Side-chain changes in an antibody Fv directed at a winged helix-turn-helix regulator

The target was a winged helix-turn-helix transcriptional regulator from Actinomycetes, possibly one domain of it: MALLALGEGRYRFNALRRRIDGVSERMLSQTLQTLERDGMLTREVLTAIPPRVEYSLTPLGARVAEQLRGLADLLEASVPELQTARDTHERDRG

The starting Fv comprised heavy-chain (HC) and light-chain (LC) variable domains: VH: QVQLVQSGAEVKKPGSSVKVSCKASGYTYTNNFAHWVRQAPGQGLEWIGWIWIDWGQTEYNEKFKGKATITADESTNTAYMELSSLRSEDTAVYYCARSSEATDDLYWGQGTLVTVSS VL: DIQMTQSPSTLSASVGDRVTITCRSSQSLLDDDGDNLLEWYQQKPGKAPKLLIYKADELYSGVPARFSGSGSGTEFTLTISSLQPDDFATYYCFQSYSKPLTFGQGTKVEVK

The predicted pose of the binder on its target:
Amino acid sequence: MALLALGEGRYRFNALRRRIDGVSERMLSQTLQTLERDGMLTREVLTAIPPRVEYSLTPLGARVAEQLRGLADLLEASVPELQTARDTHERDRG
Amino acid sequence: QVQLVQSGAEVKKPGSSVKVSCKASGYTYTNNFAHWVRQAPGQGLEWIGWIWIDWGQTEYNEKFKGKATITADESTNTAYMELSSLRSEDTAVYYCARSSEATDDLYWGQGTLVTVSS
Amino acid sequence: DIQMTQSPSTLSASVGDRVTITCRSSQSLLDDDGDNLLEWYQQKPGKAPKLLIYKADELYSGVPARFSGSGSGTEFTLTISSLQPDDFATYYCFQSYSKPLTFGQGTKVEVK
């Protein structure tokens, strides 16, 4: 979840890739391009040979990331209730 | 496994233009840059500019604005540099280089000699 | 523009010698994160440049440990601890601190 990770601070590409389990280089690159085009993150080119770029959230990106964190927190806190509801549903279907 | 192959040497007349290509094979990284550097005979290295291929964003040495135009074709994995209004002082070897944030690797093309003479 | 000045312009040396090349920038290359945006390249006749050192003192992957970089701000040094036959070449410093990106004029290391 690139937006959530960037809510922690600025990241270089490989550090962000290591922070996000299971993301490929290609998928992360495409995601960052989309987020930049949508105005949710900015990048700063520190060097070009070899490239060193830092990624950080714009104010819009930070607001979106905060809302996503809230949703994720709600879902995590609700796991017992969700499991109970599923267990009750499966029993009643008989 | 990665190889950058530049187009062949060119002999051009003053006032004409030339377009040098730099094709990457085996290069699978994204989020990457193509750079152009020149070296006049017996001289040092000069940075011309770069293109961030994925975005099409360019940066130029002010000395080469109006002289050089850097483009790329992502579908063929090829970067280009066009030199316009050629003069004899544009005679040089032109190198391309490719880099990506996804790797520490830096790859160079073999160089393209452009000779401008009457 | 940041001017990059190397010394010496030419250096004669023998295999086994310790070789030192200096590079001065007209402005500080130290960024806000404490990194010096200075690189060293090696070039042999007819070949493309090869990166040796970045951030003034970090050795690039695959480069022999006899190469090292030092310095900060406006003064930088490339050292070859024991010159090998493969090391006769021209060496360039390069700054990526501000546009236009600029190279030093080069230092040719040649056989004595």
């Amino acid at each position: 979840m690139a937006l959530l990770a960037l809510g922690e601070g600025r990241y270089r590409f490989n550090a962000l890739r290591r922070r996000i389990d299971g993301v490929s280089e290609r998928m992360l690159s495409q995601t960052l391009q989309t987020l930049e085009r949508d105005g949710m993150l900015t990048r700063e080119v520190l060097t070009a040979i070899p490239p060193r770029v830092e990624y950080s959230l714009t104010p819009l990106g930070a607001r979106v990331a905060e809302q996503l964190r809230g949703l994720a927190d709600l879902l995590e806190a609700s796991v017992p209730e969700l499991q109970t509801a599923r267990d009750t549903h499966e029993r009643d279907r008989g | 496994q990665v190889q950058l192959v530049q187009s062949g040497a060119e002999v051009k007349k003053p006032g004409s233009s030339v377009k040098v290509s730099c094709k990457a094979s085996g290069y699978t990284y994204t989020n990457n840059f193509a750079h152009w550097v020149r070296q006049a005979p017996g001289q040092g290295l000069e940075w011309i500019g770069w293109i961030w291929i994925d975005w099409g964003q360019t940066e130029y040495n002010e000395k080469f604005k109006g002289k050089a135009t850097i483009t790329a074709d992502e579908s063929t994995n090829t970067a280009y540099m066009e030199l316009s209004s050629l003069r004899s002082e544009d005679t040089a070897v032109y190198y391309c280089a490719r880099s990506s944030e996804a790797t520490d690797d830096l790859y160079w093309g073999q160089g393209t000699l452009v000779t401008v003479s009457s | 523009d940041i001017q990059m000045t190397q010394s010496p312009s030419t250096l004669s040396a023998s295999v086994g010698d310790r070789v030192t090349i200096t590079c001065r920038s007209s402005q500080s290359l130290l960024d806000d994160d404490g990194d010096n945006l200075l690189e060293w390249y090696q070039q042999k006749p007819g070949k493309a440049p090869k990166l040796l050192i970045y951030k003034a003192d970090e050795l690039y992957s695959g480069v022999p440990a006899r190469f090292s970089g030092s310095g900060s701000g406006t003064e930088f040094t490339l050292t070859i601890s024991s010159l090998q036959p493969d090391d006769f070449a021209t060496y360039y410093c390069f700054q990526s601190y501000s546009k236009p990106l600029t190279f030093g004029q080069g230092t040719k290391v040649e056989v004595k």

The site combined a largely polar helical surface, including Glu25, Arg26, Ser29 and Gln33, with strands bearing Arg43, Val45, Val53 and Tyr55 and a nonpolar loop from Ala48 to Pro51. Residues without an HC or LC label belong to the target, and numbering is sequential along each chain. All structures and binding outcomes were computed, not measured.

The first candidate carried HC Phe33Gly and HC Glu101Ser, and its predicted affinity fell below that of the starting design. Neither could be placed reliably on the target, so contacts offered no explanation. The starting design remained the baseline, meaning the best design so far.

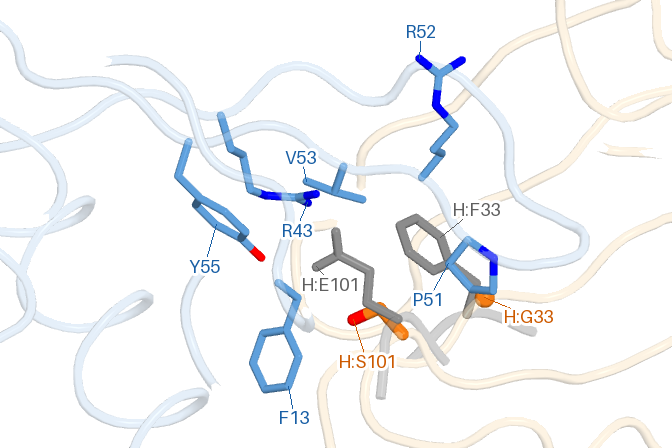
HC Phe33Gly and HC Glu101Ser, with old side chains gray, new ones orange, and target residues including Phe13, Pro51 and Val53 blue. Only one of the repeated predictions is pictured each time, with dashes for its possible hydrogen bonds; some don't hold up in repeat predictions, and the text doesn't count them.

Against that baseline, HC Asp54Tyr, HC Ser99Asn and LC Leu101Tyr were together predicted to bind better, and were adopted. A defined pose emerged, in which HC Tyr54 lay against Ser29 and hydrogen-bonded to Gln33. HC Asn99 rested on Pro51, and both it and LC Tyr101 bonded to the Ala48 backbone. Polar side chains can thus engage a nonpolar loop through its main chain, although no single change could be credited.

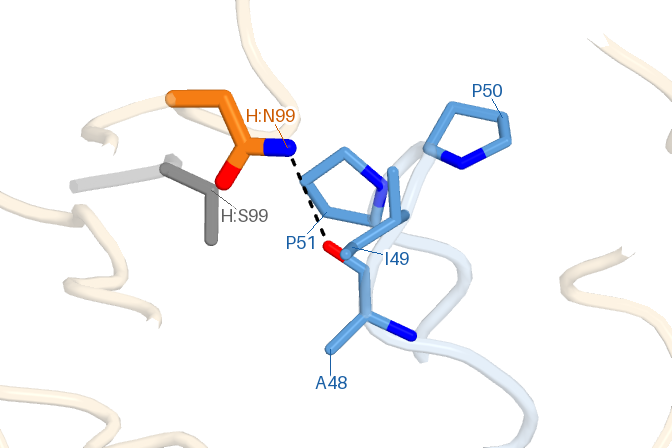
HC Ser99Asn beside the target loop from Ala48 to Pro51.

The computed effect of HC Thr30Val with HC Trp52Phe was strongly favorable, and this candidate became the baseline. HC Val30, in CDR-H1, kept the backbone hydrogen bond to Glu25 and replaced threonine's bond to Arg26 with packing against both residues. HC Phe52, in CDR-H2, left Arg43 but still covered Val45 and Val53. HC Asn31 gained a bond to Ser29 and HC Phe33 reached Val53, suggesting a better fit despite some contacts lost elsewhere.

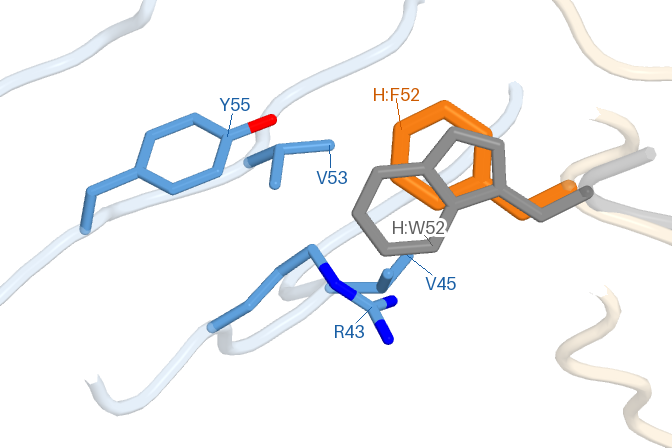
HC Trp52Phe with target Arg43, Val45, Val53 and Tyr55.

When the binder carried HC Val30Thr, HC Tyr54Asn and HC Asn99Asp, its predicted affinity declined. HC Thr30 added a hydrogen bond to Glu25, but HC Asn54 only grazed Gln33, where tyrosine had packed and bonded. HC Asp99 lost the bond to the Ala48 backbone, plausibly because a carboxylate cannot donate to a carbonyl as an amide can.

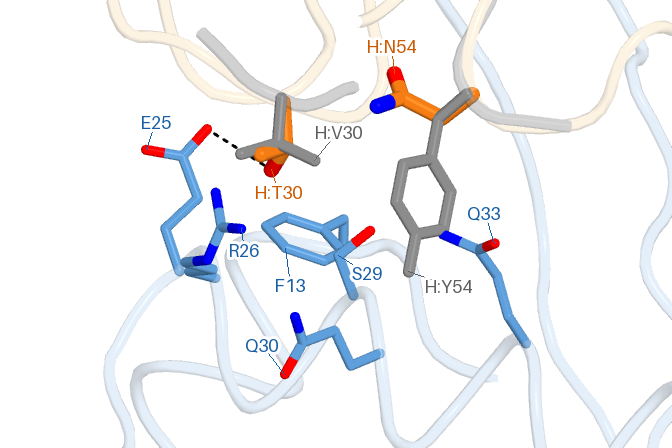
HC Val30Thr and HC Tyr54Asn with target Glu25, Arg26, Ser29 and Gln33.

Compared with the baseline, HC Phe52Leu with LC Tyr101Leu was modelled as a weaker binder. HC Leu52 merely brushed Val45 and Val53, suggesting that it filled the space less well than phenylalanine. LC Tyr101 lay only loosely against Leu46 to Ala48 in this baseline, and its replacement made no lasting contact.

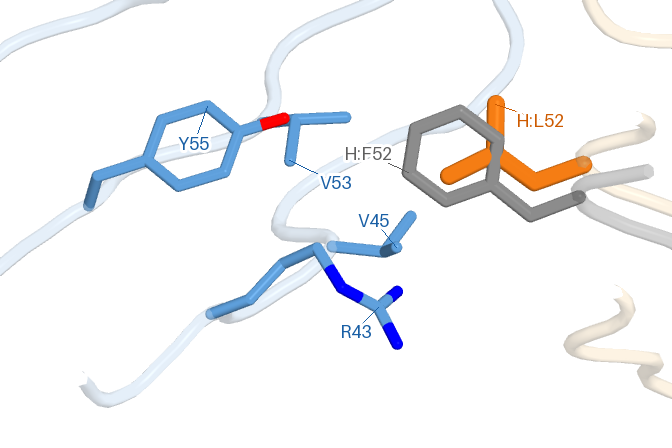
HC Phe52Leu with target Arg43, Val45, Val53 and Tyr55.

The pairing of HC Trp50Tyr and HC Glu101Phe was unfavorable for predicted binding. HC Tyr50 preserved the packing on Val45 and Ala48. HC Phe101, in CDR-H3, lay against Phe13, Pro51 and Val53, but forfeited glutamate's salt bridge to Arg12 and hydrogen bond to the Val53 backbone. The added packing apparently did not offset the pair's costs, even with LC Asp33 taking up Arg12.

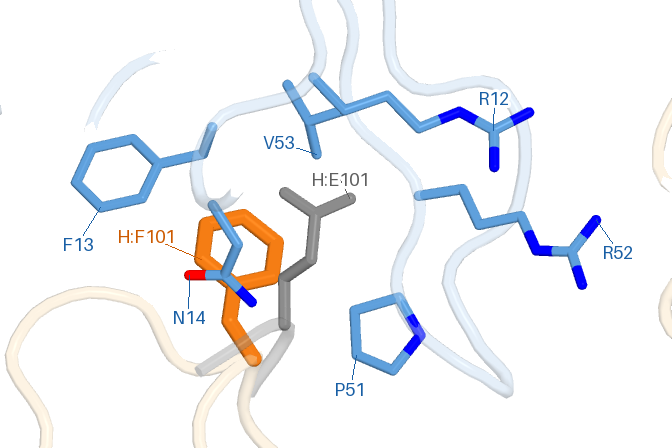
HC Glu101Phe with target Arg12, Phe13, Pro51 and Val53.

With LC Ser96Ala and LC Tyr101Arg, both in CDR-L3, affinity was expected to fall. Serine had packed against Ile49 and bonded to its backbone, whereas alanine, lacking the hydroxyl, scarcely touched it. LC Arg101 only skimmed Leu46 and LC Phe94 lost Ile49, pointing to a looser hold on the loop.

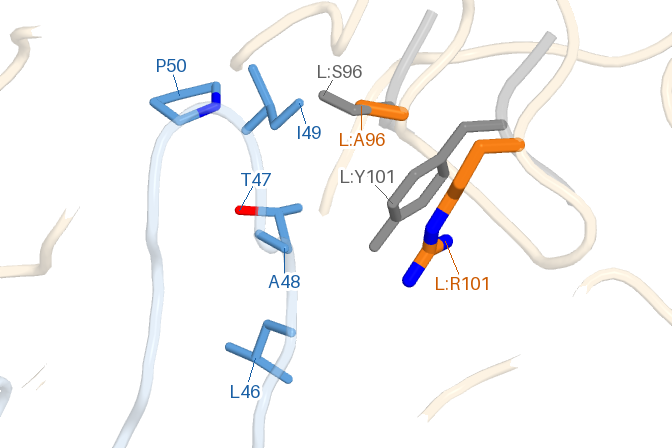
LC Ser96Ala and LC Tyr101Arg beside target Leu46 to Pro50.

Set against the baseline, HC Trp50Phe, HC Trp55Glu and HC Glu101Trp were predicted to bind far worse. No reliable pose remained, so the cause could only be inferred. HC Trp55 had spanned Leu32, Gln33, Glu36, Arg43 and Tyr55, and glutamate would cover less of that surface while bringing negative charge near Glu36. The salt bridge from HC Glu101 was also no longer possible.

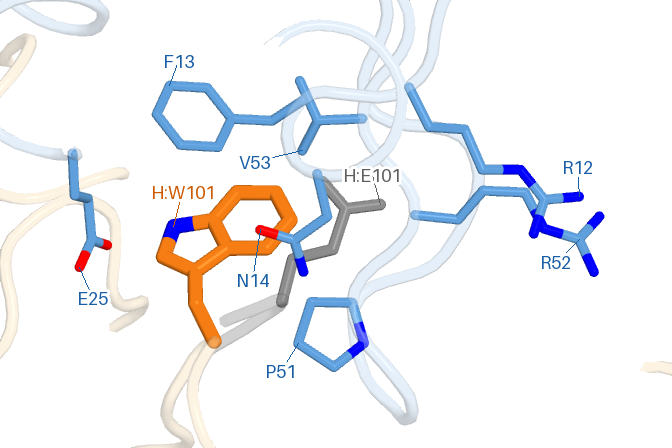
HC Glu101Trp with target Arg12, Phe13, Asn14 and Pro51.

The modelled effect of HC Asn99Ile with LC Ser96Ile was unfavorable. Both isoleucines found nonpolar partners, HC Ile99 in Pro50 and Pro51 and LC Ile96 in Ile49. Neither could reproduce the former bonds to the Ala48 and Ile49 backbone, a probable cost even though HC His35 gained one to Ala48.

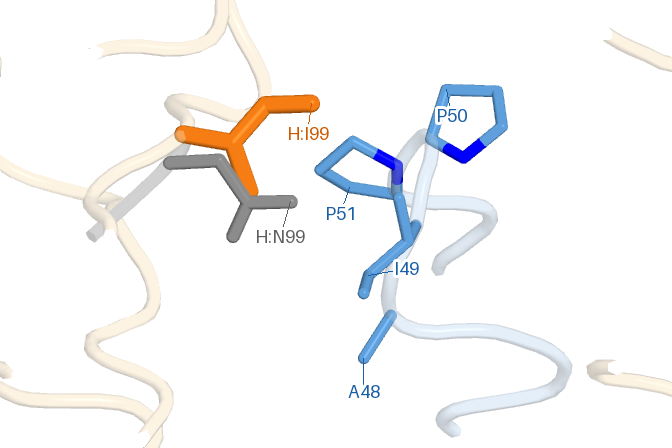
HC Asn99Ile with target Ala48, Ile49, Pro50 and Pro51.

When the binder carried HC Asn32Gln and LC Pro100Asn, its predicted affinity rose, and it became the baseline. Neither position held a lasting target contact before or after. However, LC Ser96 and LC Tyr101 gained hydrogen bonds to Thr47, and the tyrosine settled against Ile49. Replacing the constrained proline may have let CDR-L3 adjust, although the two changes were not separated.

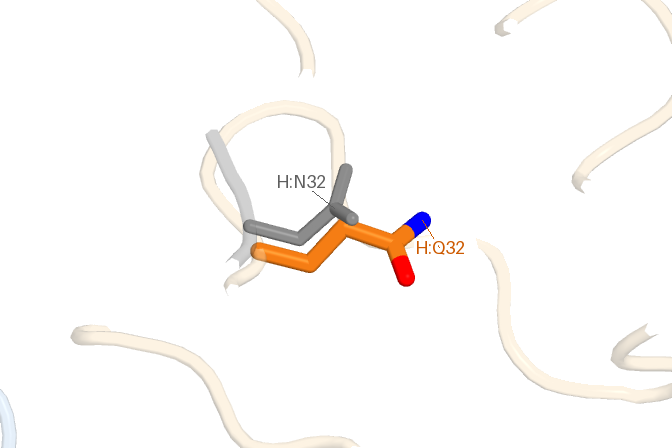
HC Asn32Gln, with no target residue near enough to be drawn.

Relative to this baseline, LC Asp31Gly with LC Lys99Ser was computed to bind about equally, and was not adopted. The aspartate had only grazed Arg52, and neither the lysine nor the replacements held the target, so little seemed to be at stake.

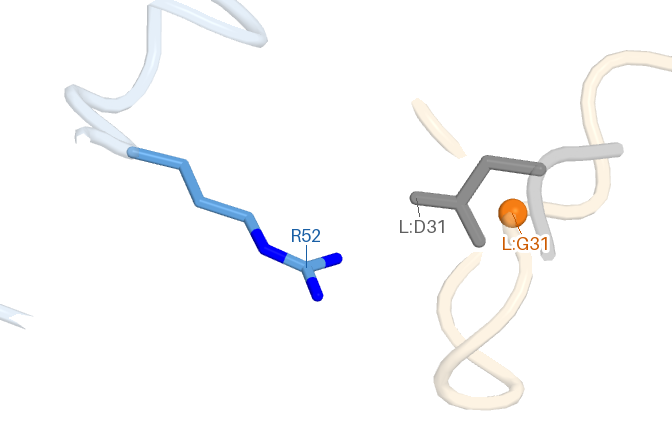
LC Asp31Gly near target Arg52.

The combination of HC Val30Asn, HC Tyr54Asn and HC Asn99Leu was strongly unfavorable for predicted binding. HC Asn30 bonded to Arg26 and Ser29, but framework HC Glu74 lost its salt bridge to Arg26. HC Asn54 again hardly reached Gln33, and HC Leu99 exchanged the Ala48 bond for packing on Ile49. These losses presumably outweighed the new contacts.

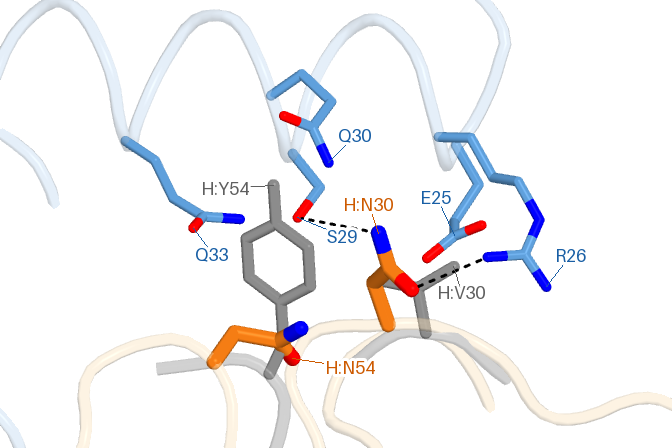
HC Val30Asn and HC Tyr54Asn with target Glu25, Arg26, Ser29 and Gln33.

With HC Thr28Ser, HC Asn31Tyr and LC Ser96Pro, expected affinity dropped sharply. HC Thr28 had been peripheral, but HC Asn31 had rested on Phe13 and bonded to Glu25 and Ser29. Tyrosine, perhaps too bulky there, kept none of this. LC Pro96, lacking both a hydroxyl and a backbone NH, lost the bonds to Thr47 and Ile49.

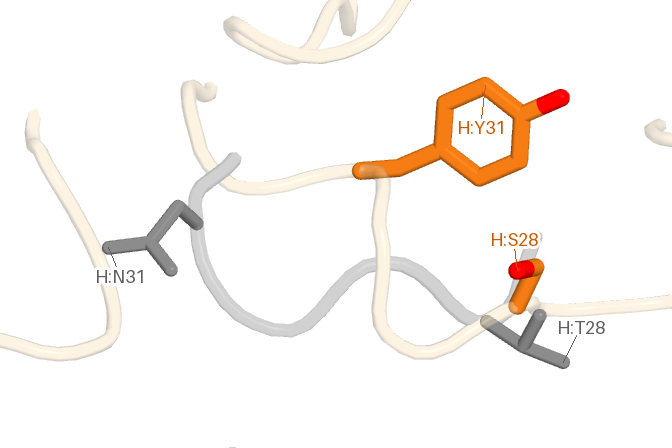
HC Asn31Tyr and HC Thr28Ser, with the old binder laid onto the new pose and no target residue near enough to be drawn.

Against the baseline, HC Asn31Arg, HC Trp55Leu and LC Tyr101Ala gave much weaker predicted binding. HC Arg31 bonded to Tyr55 but placed positive charge close to Arg43. HC Leu55 retained only Arg43 among tryptophan's partners, and LC Ala101 no longer held the loop. Any of the three could have contributed.

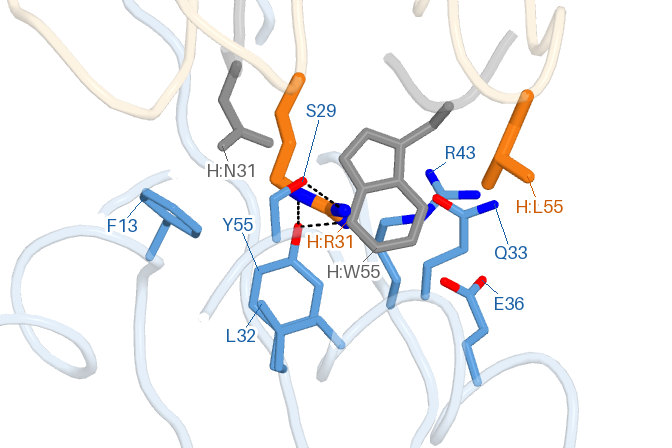
HC Asn31Arg and HC Trp55Leu with target Phe13, Ser29, Glu36, Arg43 and Tyr55.

The computed effect of HC Phe52Met with LC Glu39Tyr was unfavorable. LC Tyr39 packed against Ile49, which glutamate had only skimmed, but HC Met52 lost close contact with Val45 and Val53. As with leucine, an aliphatic side chain seemed a poor substitute for the ring.

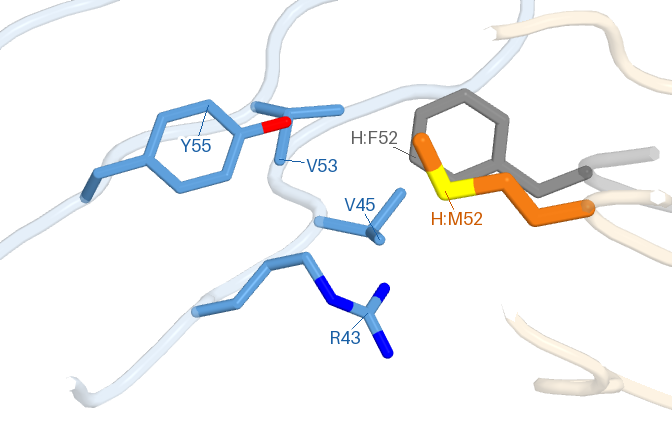
HC Phe52Met with target Arg43, Val45, Val53 and Tyr55.

The best design, predicted to bind far better than the start, carried HC Thr30Val, HC Asn32Gln, HC Trp52Phe, HC Asp54Tyr, HC Ser99Asn, LC Pro100Asn and LC Leu101Tyr: VH: QVQLVQSGAEVKKPGSSVKVSCKASGYTYVNQFAHWVRQAPGQGLEWIGWIFIYWGQTEYNEKFKGKATITADESTNTAYMELSSLRSEDTAVYYCARNSEATDDLYWGQGTLVTVSS VL: DIQMTQSPSTLSASVGDRVTITCRSSQSLLDDDGDNLLEWYQQKPGKAPKLLIYKADELYSGVPARFSGSGSGTEFTLTISSLQPDDFATYYCFQSYSKNYTFGQGTKVEVK

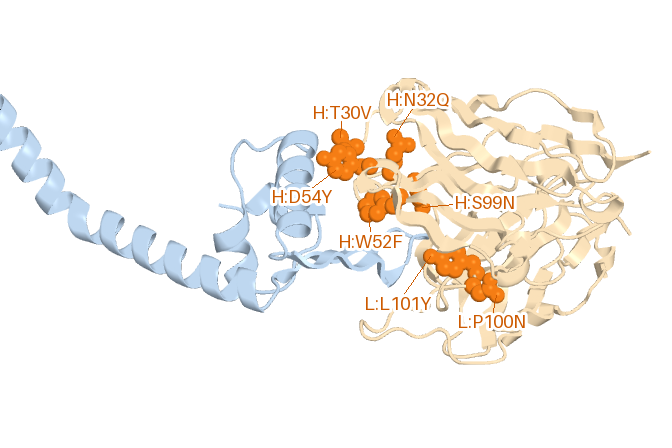
The final complex, with the target pale blue, the binder pale orange, and side chains differing from the start as orange spheres.

Although grouped changes left individual contributions uncertain, the predictions favored an aromatic CDR-H2, with HC Phe52 on Val45 and Val53, HC Tyr54 at Gln33, and HC Trp55 spanning helix and strands. Near Glu25 they favored compact side chains, the nonpolar HC Val30 and hydrogen-bonding HC Asn31, and at HC position 101 glutamate over an aromatic ring. Around Thr47 to Ile49 they favored hydrogen bonding from HC Asn99, LC Ser96 and LC Tyr101, alongside packing from HC Phe33, HC Trp50 and LC Phe94. They disfavored trading those hydrogen bonds for nonpolar bulk, removing the CDR-H2 rings, and placing positive charge beside Arg43.